# Editing an antibody Fv against a Eubacteriales methyltransferase

Target methyltransferase, possibly a single domain: MNKLTIEIYLPAVLQRFDVQVPADMKLSQITQLVSEALAQLSGSLYSADTFPILCDQKSGEILNINMTAWDLGLRNGSRLMLI

Starting heavy (HC) and light (LC) chains, each numbered sequentially: VH: QVQLQESGPGLVKPSETLSLTCTVSGGSISIRKVWWGWIRQPPGKGLEWIGSIMYVGVARYNPSLKSRVTISVDTSKNQFSLKMNSMTAADTAVYYCARELLYRDTSNGGQYSVYFDYWGQGTLVTVSS VL: QSALTQPPSVSGAPGQRVAISCTGSSANIGGGNFVHWYQQLPRTAPKLLIYGNSNRPSGVPDRFSGSQSGTSASLVITGLQPEDEADYFCQSQEGNTTIPVFGTGTKVTVL

Folding the sequences together gives this model.
Amino acid sequence: MNKLTIEIYLPAVLQRFDVQVPADMKLSQITQLVSEALAQLSGSLYSADTFPILCDQKSGEILNINMTAWDLGLRNGSRLMLI
Amino acid sequence: QVQLQESGPGLVKPSETLSLTCTVSGGSISIRKVWWGWIRQPPGKGLEWIGSIMYVGVARYNPSLKSRVTISVDTSKNQFSLKMNSMTAADTAVYYCARELLYRDTSNGGQYSVYFDYWGQGTLVTVSS
Amino acid sequence: QSALTQPPSVSGAPGQRVAISCTGSSANIGGGNFVHWYQQLPRTAPKLLIYGNSNRPSGVPDRFSGSQSGTSASLVITGLQPEDEADYFCQSQEGNTTIPVFGTGTKVTVL
């Protein structure tokens, strides 16, 4: 299974994290898993909830949750924002 | 209850830049998952989304306007602003600021949608020489 | 940006039922994009009336209802009142994005 390394900007703590996600995983599942991981990595300064949202970091575009990371065009080094 | 109020000049000369500010009261502008938008309405016509910004400064723009629009936010003043360059008579409109929320119904597997629950009263901007 | 198509006007007598269509395509409403509705009374700002196809915010009378089917959405006003005379706009989004797209607007006249 191909994995992608994605940079996630977490504005709640003004920090950036690199995470690995399966390329064929739907963004809905990625968003939930990433939010839980970053809640732990931020020392609980970011609180995961049932409604986390991933956006493109530059354009602010909210990513379609029903598409896979690969079909969304995400690649190694893609930069996203978690809100 | 959150309230929004537009401010700025009502008259702009052709080719000049429109500058509007929206002041948010009754709540903080610095809210996760909330966007702050600008929408305009030419007299007697429909509504056109210009763009929206979230409190960290990331903005989304209407592609047809993106080349001449800048939206900014000043969290210390609880305000966000619109600049639109190269104004023409076609830009004469009432300009609204609005709070933009996200909607999703997980039971239908639907994608996120945005809608505007609170609107300012609007300010008429006339482009005339 | 392409607009969603609405009839320019509809009319009804007090107490009657009127319906306003909002017609899109398979790329928006037909692709599962939600529809929201706004009421704009004369010389006022738009007011949110319906969100997520059919949800009424607090304070909106239950005589307003929304629905979606296929590539279209509908706003229904039952028990039409004189204060319902206004412009009504639907709103969805373009394609797979969150770019808002508004309908062409419908003037409701109460006879």

All structures and effects on binding described here come from computation, not experiment.

## Mutant 1

What does HC A59L do in CDR-H2?

Prediction: Binding is weaker. The alanine only grazes target S59, and the leucine mutant has no reliable pose. There may be little room for a larger side chain.

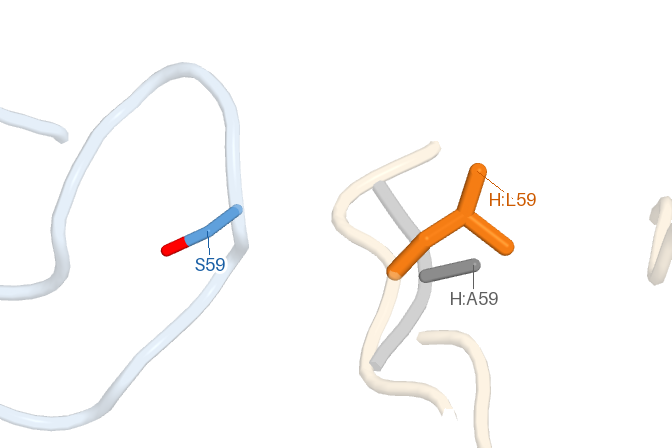
HC A59L near target S59, overlaid on the parent's pose, with the old side chain gray, the new orange and target residues blue. Dashes in these pictures mark polar contacts in a single prediction; the text goes by what most predictions agree on, which may be fewer bonds.

## Mutant 2

How does HC T106R/Y112P, in CDR-H3, compare?

Prediction: Affinity increases, and this becomes the parent sequence. HC Y112 packs against target F51, I53, I62 and I65 and hydrogen-bonds to the P52 backbone; proline keeps only F51. Neither residue at HC 106 makes steady contact.

Elsewhere, HC W35 gains target M81, while HC M54 and Y55 reach target P11. Removing the bulky ring may let the binder settle differently, though neither edit is tested alone.

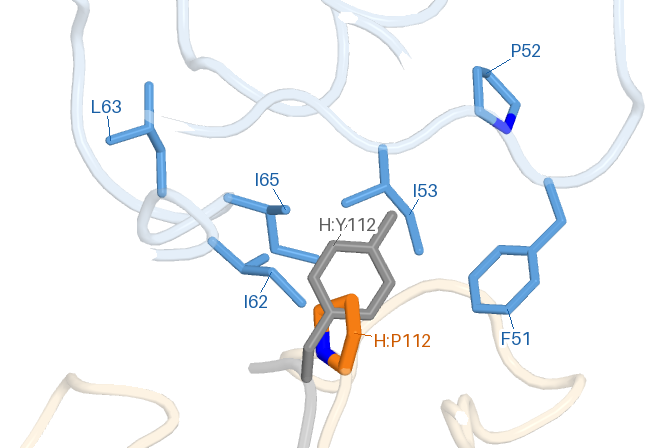
HC Y112P with target F51, P52, I53, I62 and I65.

## Mutant 3

What follows from HC M54Q/L102N, in CDR-H2 and CDR-H3?

Prediction: Binding is much weaker, with no dependable pose. In the parent sequence, HC M54 lies against target P11 and M81, and HC L102 against target I53 and I62. Polar amides probably suit these greasy surfaces poorly.

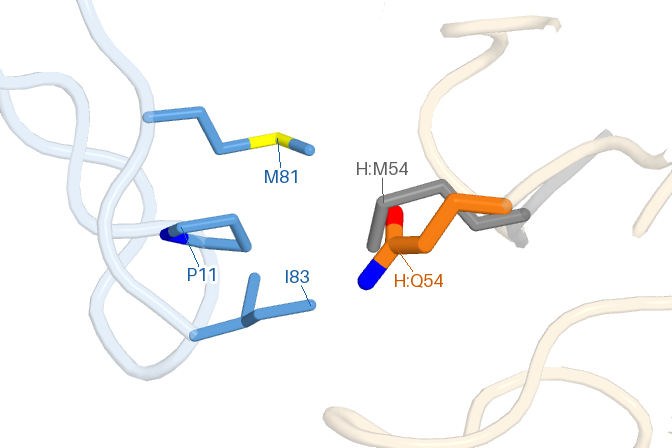
HC M54Q with target P11, M81 and I83.

## Mutant 4

What happens with HC G109M/G110L in CDR-H3 plus LC T98H in CDR-L3?

Prediction: Affinity decreases. Like the glycines, the new HC residues merely brush target N66 and I65. LC H98 keeps target I62, bonds to its backbone and adds L63, but gives up threonine's hydrogen bonds to E61. Losing those bonds, or the glycines' flexibility, could be the cost.

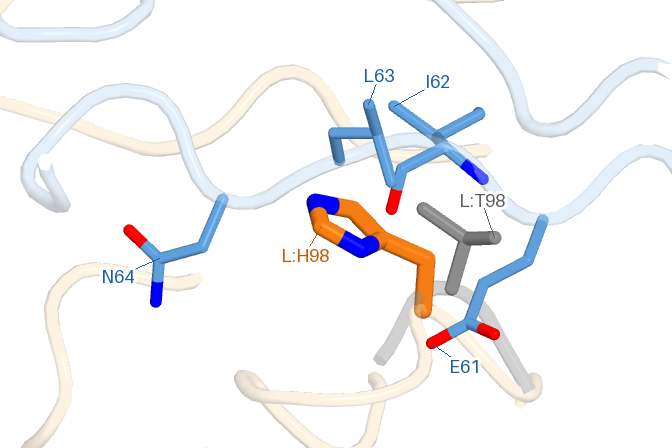
LC T98H with target E61, I62, L63 and N64.

## Mutant 5

Does HC R104V in CDR-H3 matter?

Prediction: Affinity is essentially unchanged, and the parent sequence stays. Both side chains rest on target F51, suggesting that this contact does not need arginine's charge.

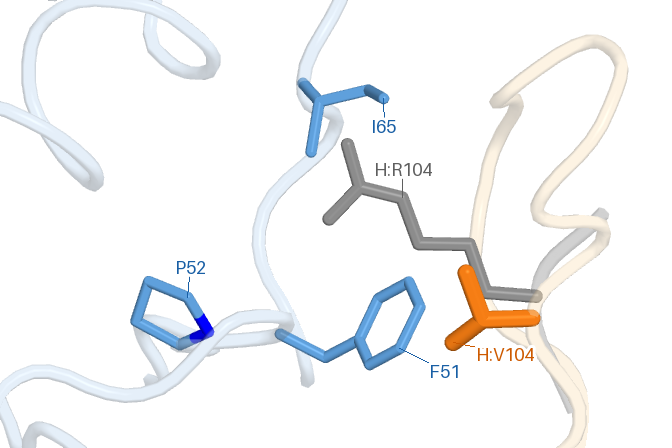
HC R104V with target F51, P52 and I65.

## Mutant 6

What is the effect of HC L102I in CDR-H3?

Prediction: Binding is stronger, and the edit is carried forward. Both isomers contact target I53 and I62. HC P112 now reaches target I53 and LC T98 gains contacts with target E61 and I62, although HC K33 loses a hydrogen bond to the target F51 backbone. Isoleucine's branching close to the backbone may fit this hydrophobic patch more snugly.

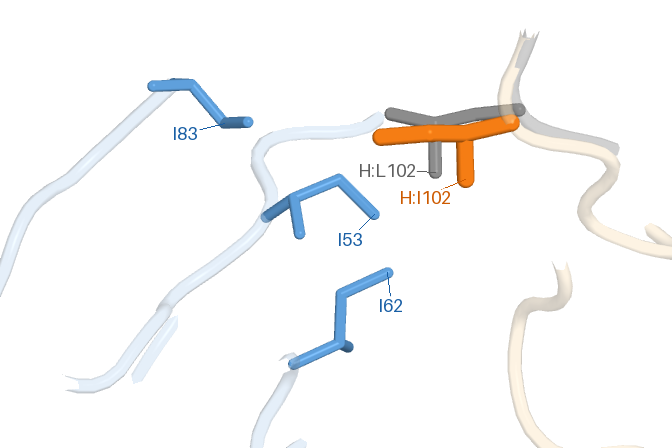
HC L102I with target I53, I62 and I83.

## Mutant 7

How does HC R32S/Y55R/R60P, spanning CDR-H1 and CDR-H2, fare?

Prediction: Affinity decreases sharply. Serine loses HC R32's salt bridge to target D49 and its packing on I83. HC R55 preserves the bond to the target P11 backbone, but HC P60 leaves target G60 and scarcely meets S59. LC T98 also loses its bonds to target E61, so the damage may be spread across the interface.

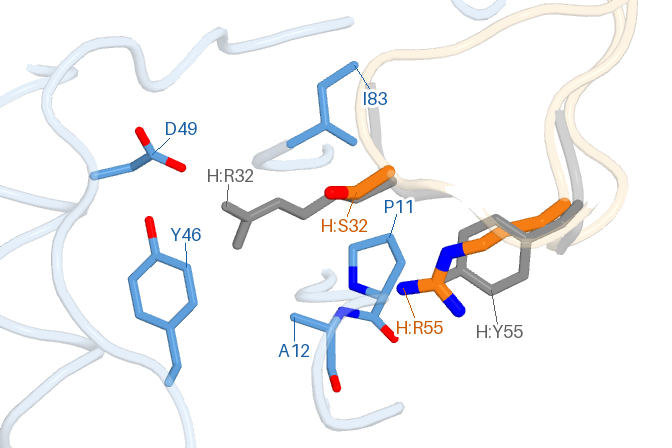
HC R32S/Y55R with target P11, A12, Y46, D49 and I83.

## Mutant 8

What about HC I102W/P112K in CDR-H3?

Prediction: Binding is far weaker, and no trustworthy pose emerges. Both original residues cover target I53 and I62, with the proline also on I65. Tryptophan may crowd this patch, while lysine would bring a charge onto a nonpolar surface.

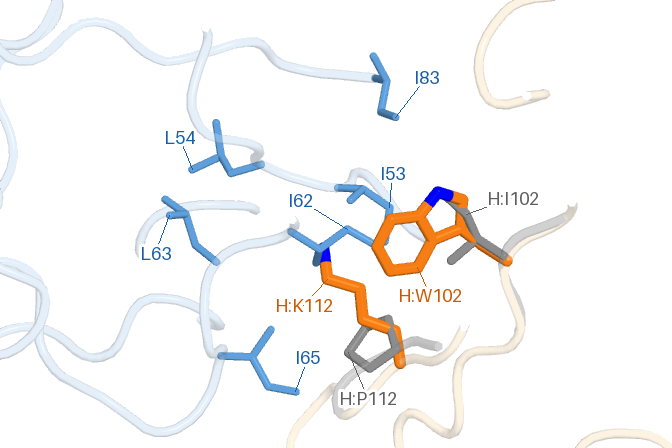
HC I102W/P112K overlaid on the parent's pose, with target I53, I62 and I65.

## Mutant 9

What comes of HC R32L/W35M/Q111H, in CDR-H1 and CDR-H3?

Prediction: There is a large decrease in affinity. HC L32 trades target D49 and I83 for P11 and A12. HC M35 holds none of tryptophan's contacts with target G60, M81 and I83. HC H111 packs along target I62 to N64 but lacks glutamine's hydrogen bonds to the L63 and I65 backbone. CDR-H2 loses contacts too, and no single edit can be blamed.

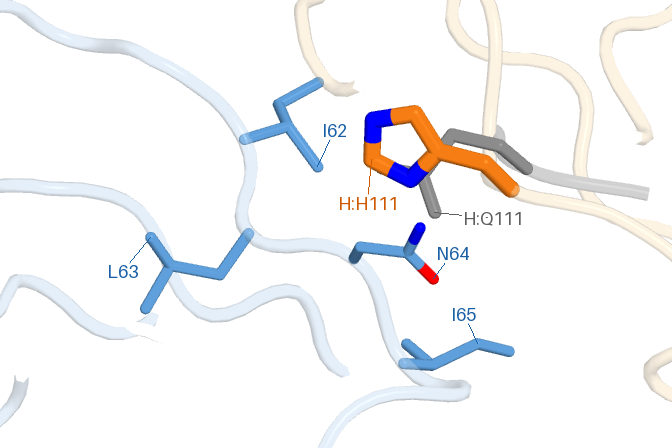
HC Q111H with target I62, L63, N64 and I65.

## Mutant 10

How does HC Y55L in CDR-H2 combine with LC N96D in CDR-L3?

Prediction: Binding is much weaker, and the pose is uncertain. In the parent sequence, HC Y55 hydrogen-bonds to the target P11 backbone and LC N96 to target N64. Leucine's side chain cannot form such bonds, and aspartate replaces a donor with a negative charge; either could matter.

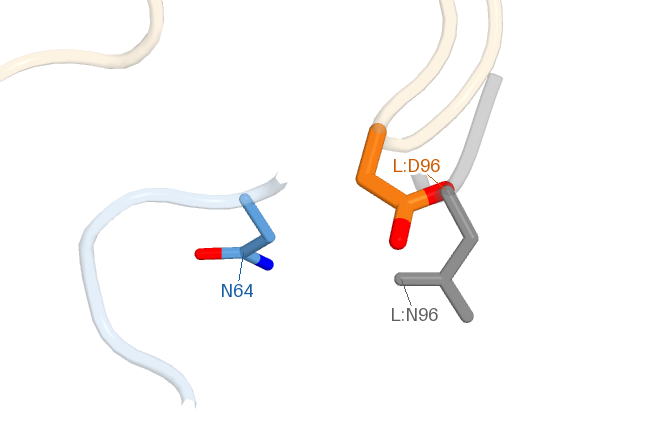
LC N96D with target N64.

## Mutant 11

What does HC R60D/G110K do in CDR-H2 and CDR-H3?

Prediction: Affinity decreases greatly. The pose shifts, placing HC D60 on target F17, whereas arginine lies on G60. HC K110 loses glycine's faint contact with target I65, and contacts with I53 and N64 slip elsewhere. Aspartate may be unwelcome near the acidic target E61.

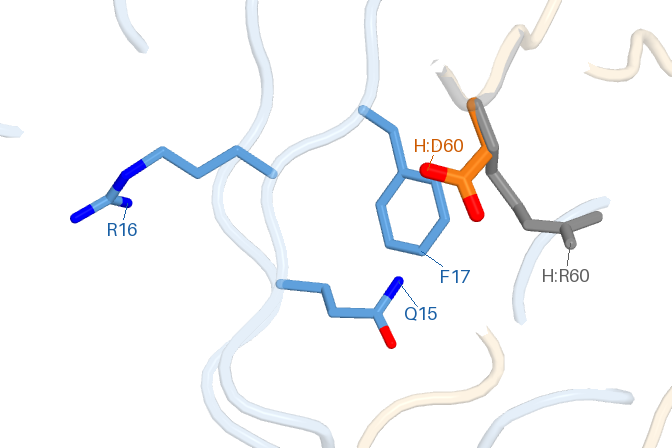
HC R60D with target Q15, R16 and F17, the parent overlaid on the new pose.

## Mutant 12

What results from HC R32K/P112Y, in CDR-H1 and CDR-H3?

Prediction: Binding is far weaker. Despite its charge, HC K32 loses target D49 and I83 and just grazes Y46. HC Y112 keeps proline's three isoleucine contacts and regains its bond to the target P52 backbone, but CDR-H2 loses contacts with target Y9 and P11. As mutant 2 suggests, tyrosine here may compromise the fit elsewhere.

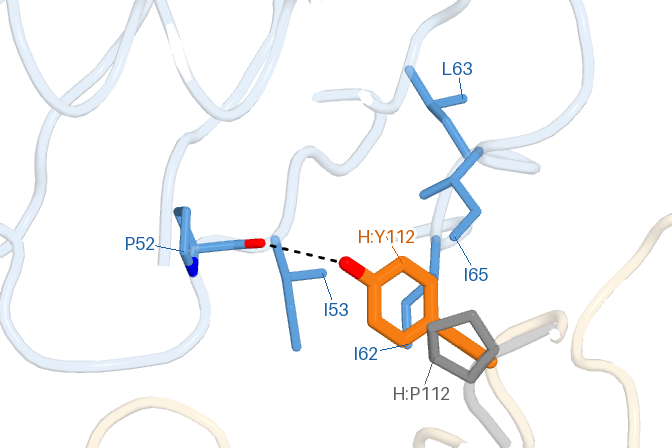
HC P112Y with target P52, I53, I62 and I65.

## Mutant 13

How does HC M54L in CDR-H2 fare with LC F34Y/P100I in CDR-L1 and CDR-L3?

Prediction: Affinity increases, giving a new parent sequence. HC L54 keeps target M81 but releases P11, and HC K33 recovers its bond to the target F51 backbone. Neither LC position contacts the target steadily, before or after. The contacts do not clearly explain the gain.

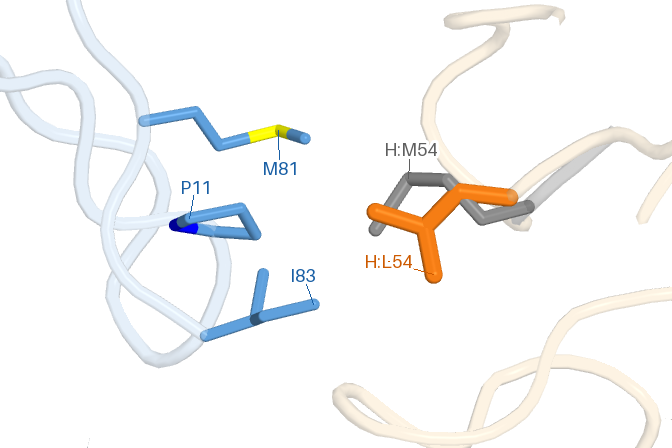
HC M54L with target P11, M81 and I83.

## Mutant 14

What happens with HC Q111A in CDR-H3?

Prediction: Binding is much weaker. Alanine still touches target N64, but the hydrogen bonds to the L63 and I65 backbone disappear, and neighbouring HC P112 loses target I53 and I65. This single edit suggests that the glutamine anchors the loop.

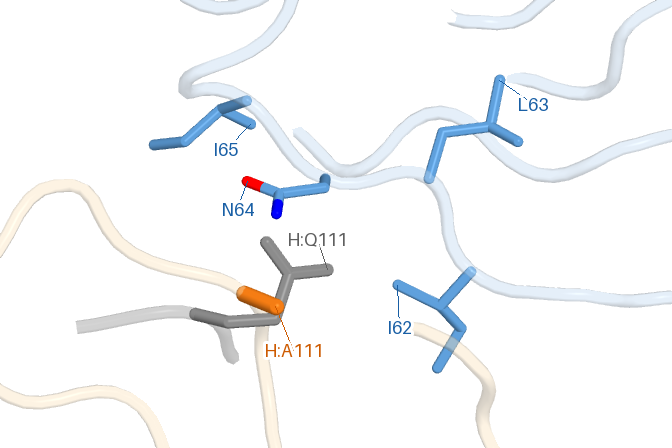
HC Q111A with target I62, L63, N64 and I65.

## Mutant 15

What is the effect of HC R32V with LC G30R, in CDR-H1 and CDR-L1?

Prediction: Binding is stronger, and both edits join the parent sequence. Valine gives up the salt bridge to target D49 but keeps I83 and adds A12. LC 30 has no steady contact either way, while HC R106 gains target F51.

The salt bridge thus appears dispensable. Serine, leucine and lysine at HC 32 all lose target I83, so that packing may matter more, though each comes with other edits.

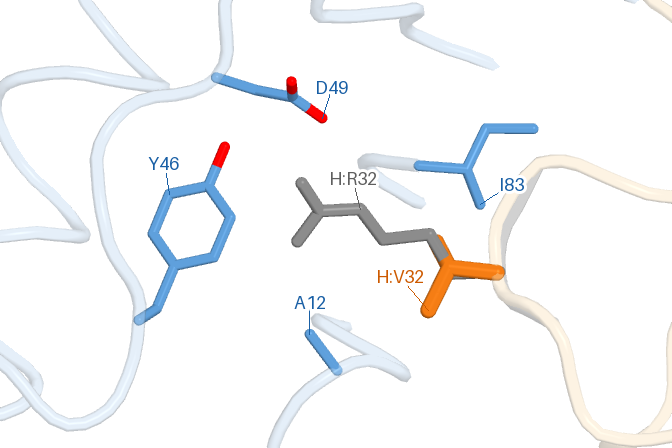
HC R32V with target A12, Y46, D49 and I83.

## Mutant 16

How does HC L54I in CDR-H2 do alongside LC N96L/T98P in CDR-L3?

Prediction: Affinity decreases. HC 54 moves from target M81 to I83, and LC 96 stays against target N64. LC P98 retains target I62 but, having neither a hydroxyl nor a backbone NH, loses both hydrogen bonds to E61. This echoes mutant 4 and may contribute.

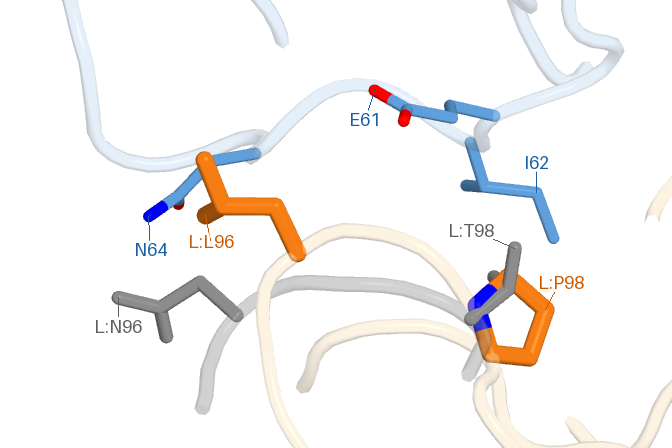
LC N96L/T98P with target E61, I62 and N64.

## Mutant 17

What follows from HC L54F/P112M, in CDR-H2 and CDR-H3?

Prediction: Binding is far weaker. Phenylalanine adds target P11 and I83 to M81, but methionine loses target I65, and HC Q111 loses its hold on target L63, N64 and I65. Proline's rigidity may be what positions that glutamine.

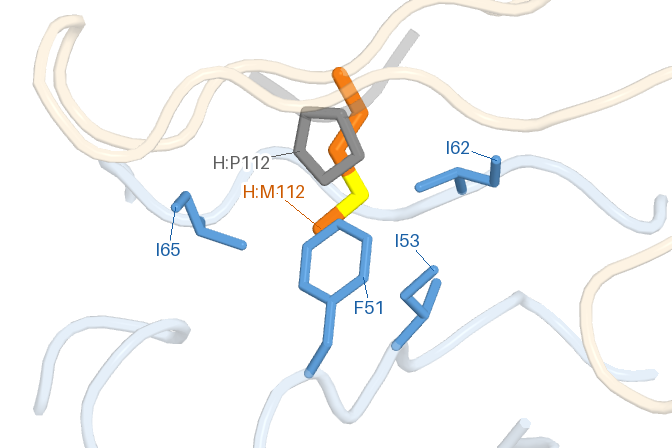
HC P112M with target F51, I53, I62 and I65.

## What this target wants from a binder

The best design is mutant 15, with much stronger predicted binding than the start. It carries HC R32V/M54L/L102I/T106R/Y112P and LC G30R/F34Y/P100I.

Final sequence: VH: QVQLQESGPGLVKPSETLSLTCTVSGGSISIVKVWWGWIRQPPGKGLEWIGSILYVGVARYNPSLKSRVTISVDTSKNQFSLKMNSMTAADTAVYYCARELIYRDRSNGGQPSVYFDYWGQGTLVTVSS VL: QSALTQPPSVSGAPGQRVAISCTGSSANIRGGNYVHWYQQLPRTAPKLLIYGNSNRPSGVPDRFSGSQSGTSASLVITGLQPEDEADYFCQSQEGNTTIIVFGTGTKVTVL

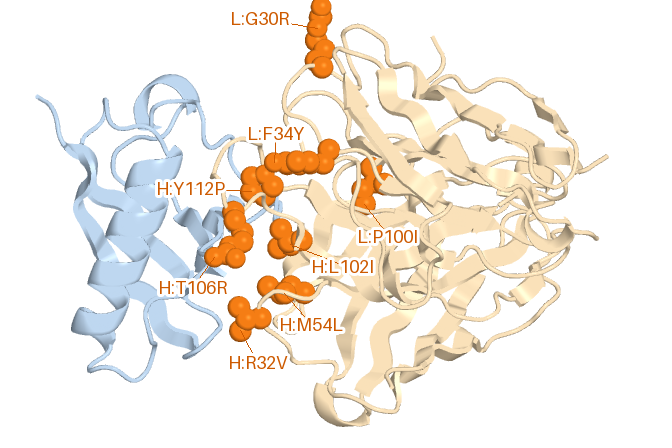
The final complex, with the target pale blue, the binder pale orange and side chains that differ from the start as orange spheres.

The predictions favor compact hydrophobic residues on two target patches. HC I102 and P112 cover the one formed by I53, I62 and I65. HC V32 and L54, with the broad ring of HC W35 and with HC V56 and V58, cover the one around Y9, P11, M81 and I83.

They also favor specific polar partners: HC Q111 for the target L63 and I65 backbone, LC T98 for target E61, HC Y55 for the target P11 backbone and HC K33 for target D49. HC 104 tolerates either arginine or valine.

The predictions argue against leucine at HC 59 and against removing the HC Q111 amide. Less certainly, because these edits come in combinations, they disfavor polar or aromatic residues at HC 54 and 102, larger residues at HC 112, and replacing HC R60 or LC T98.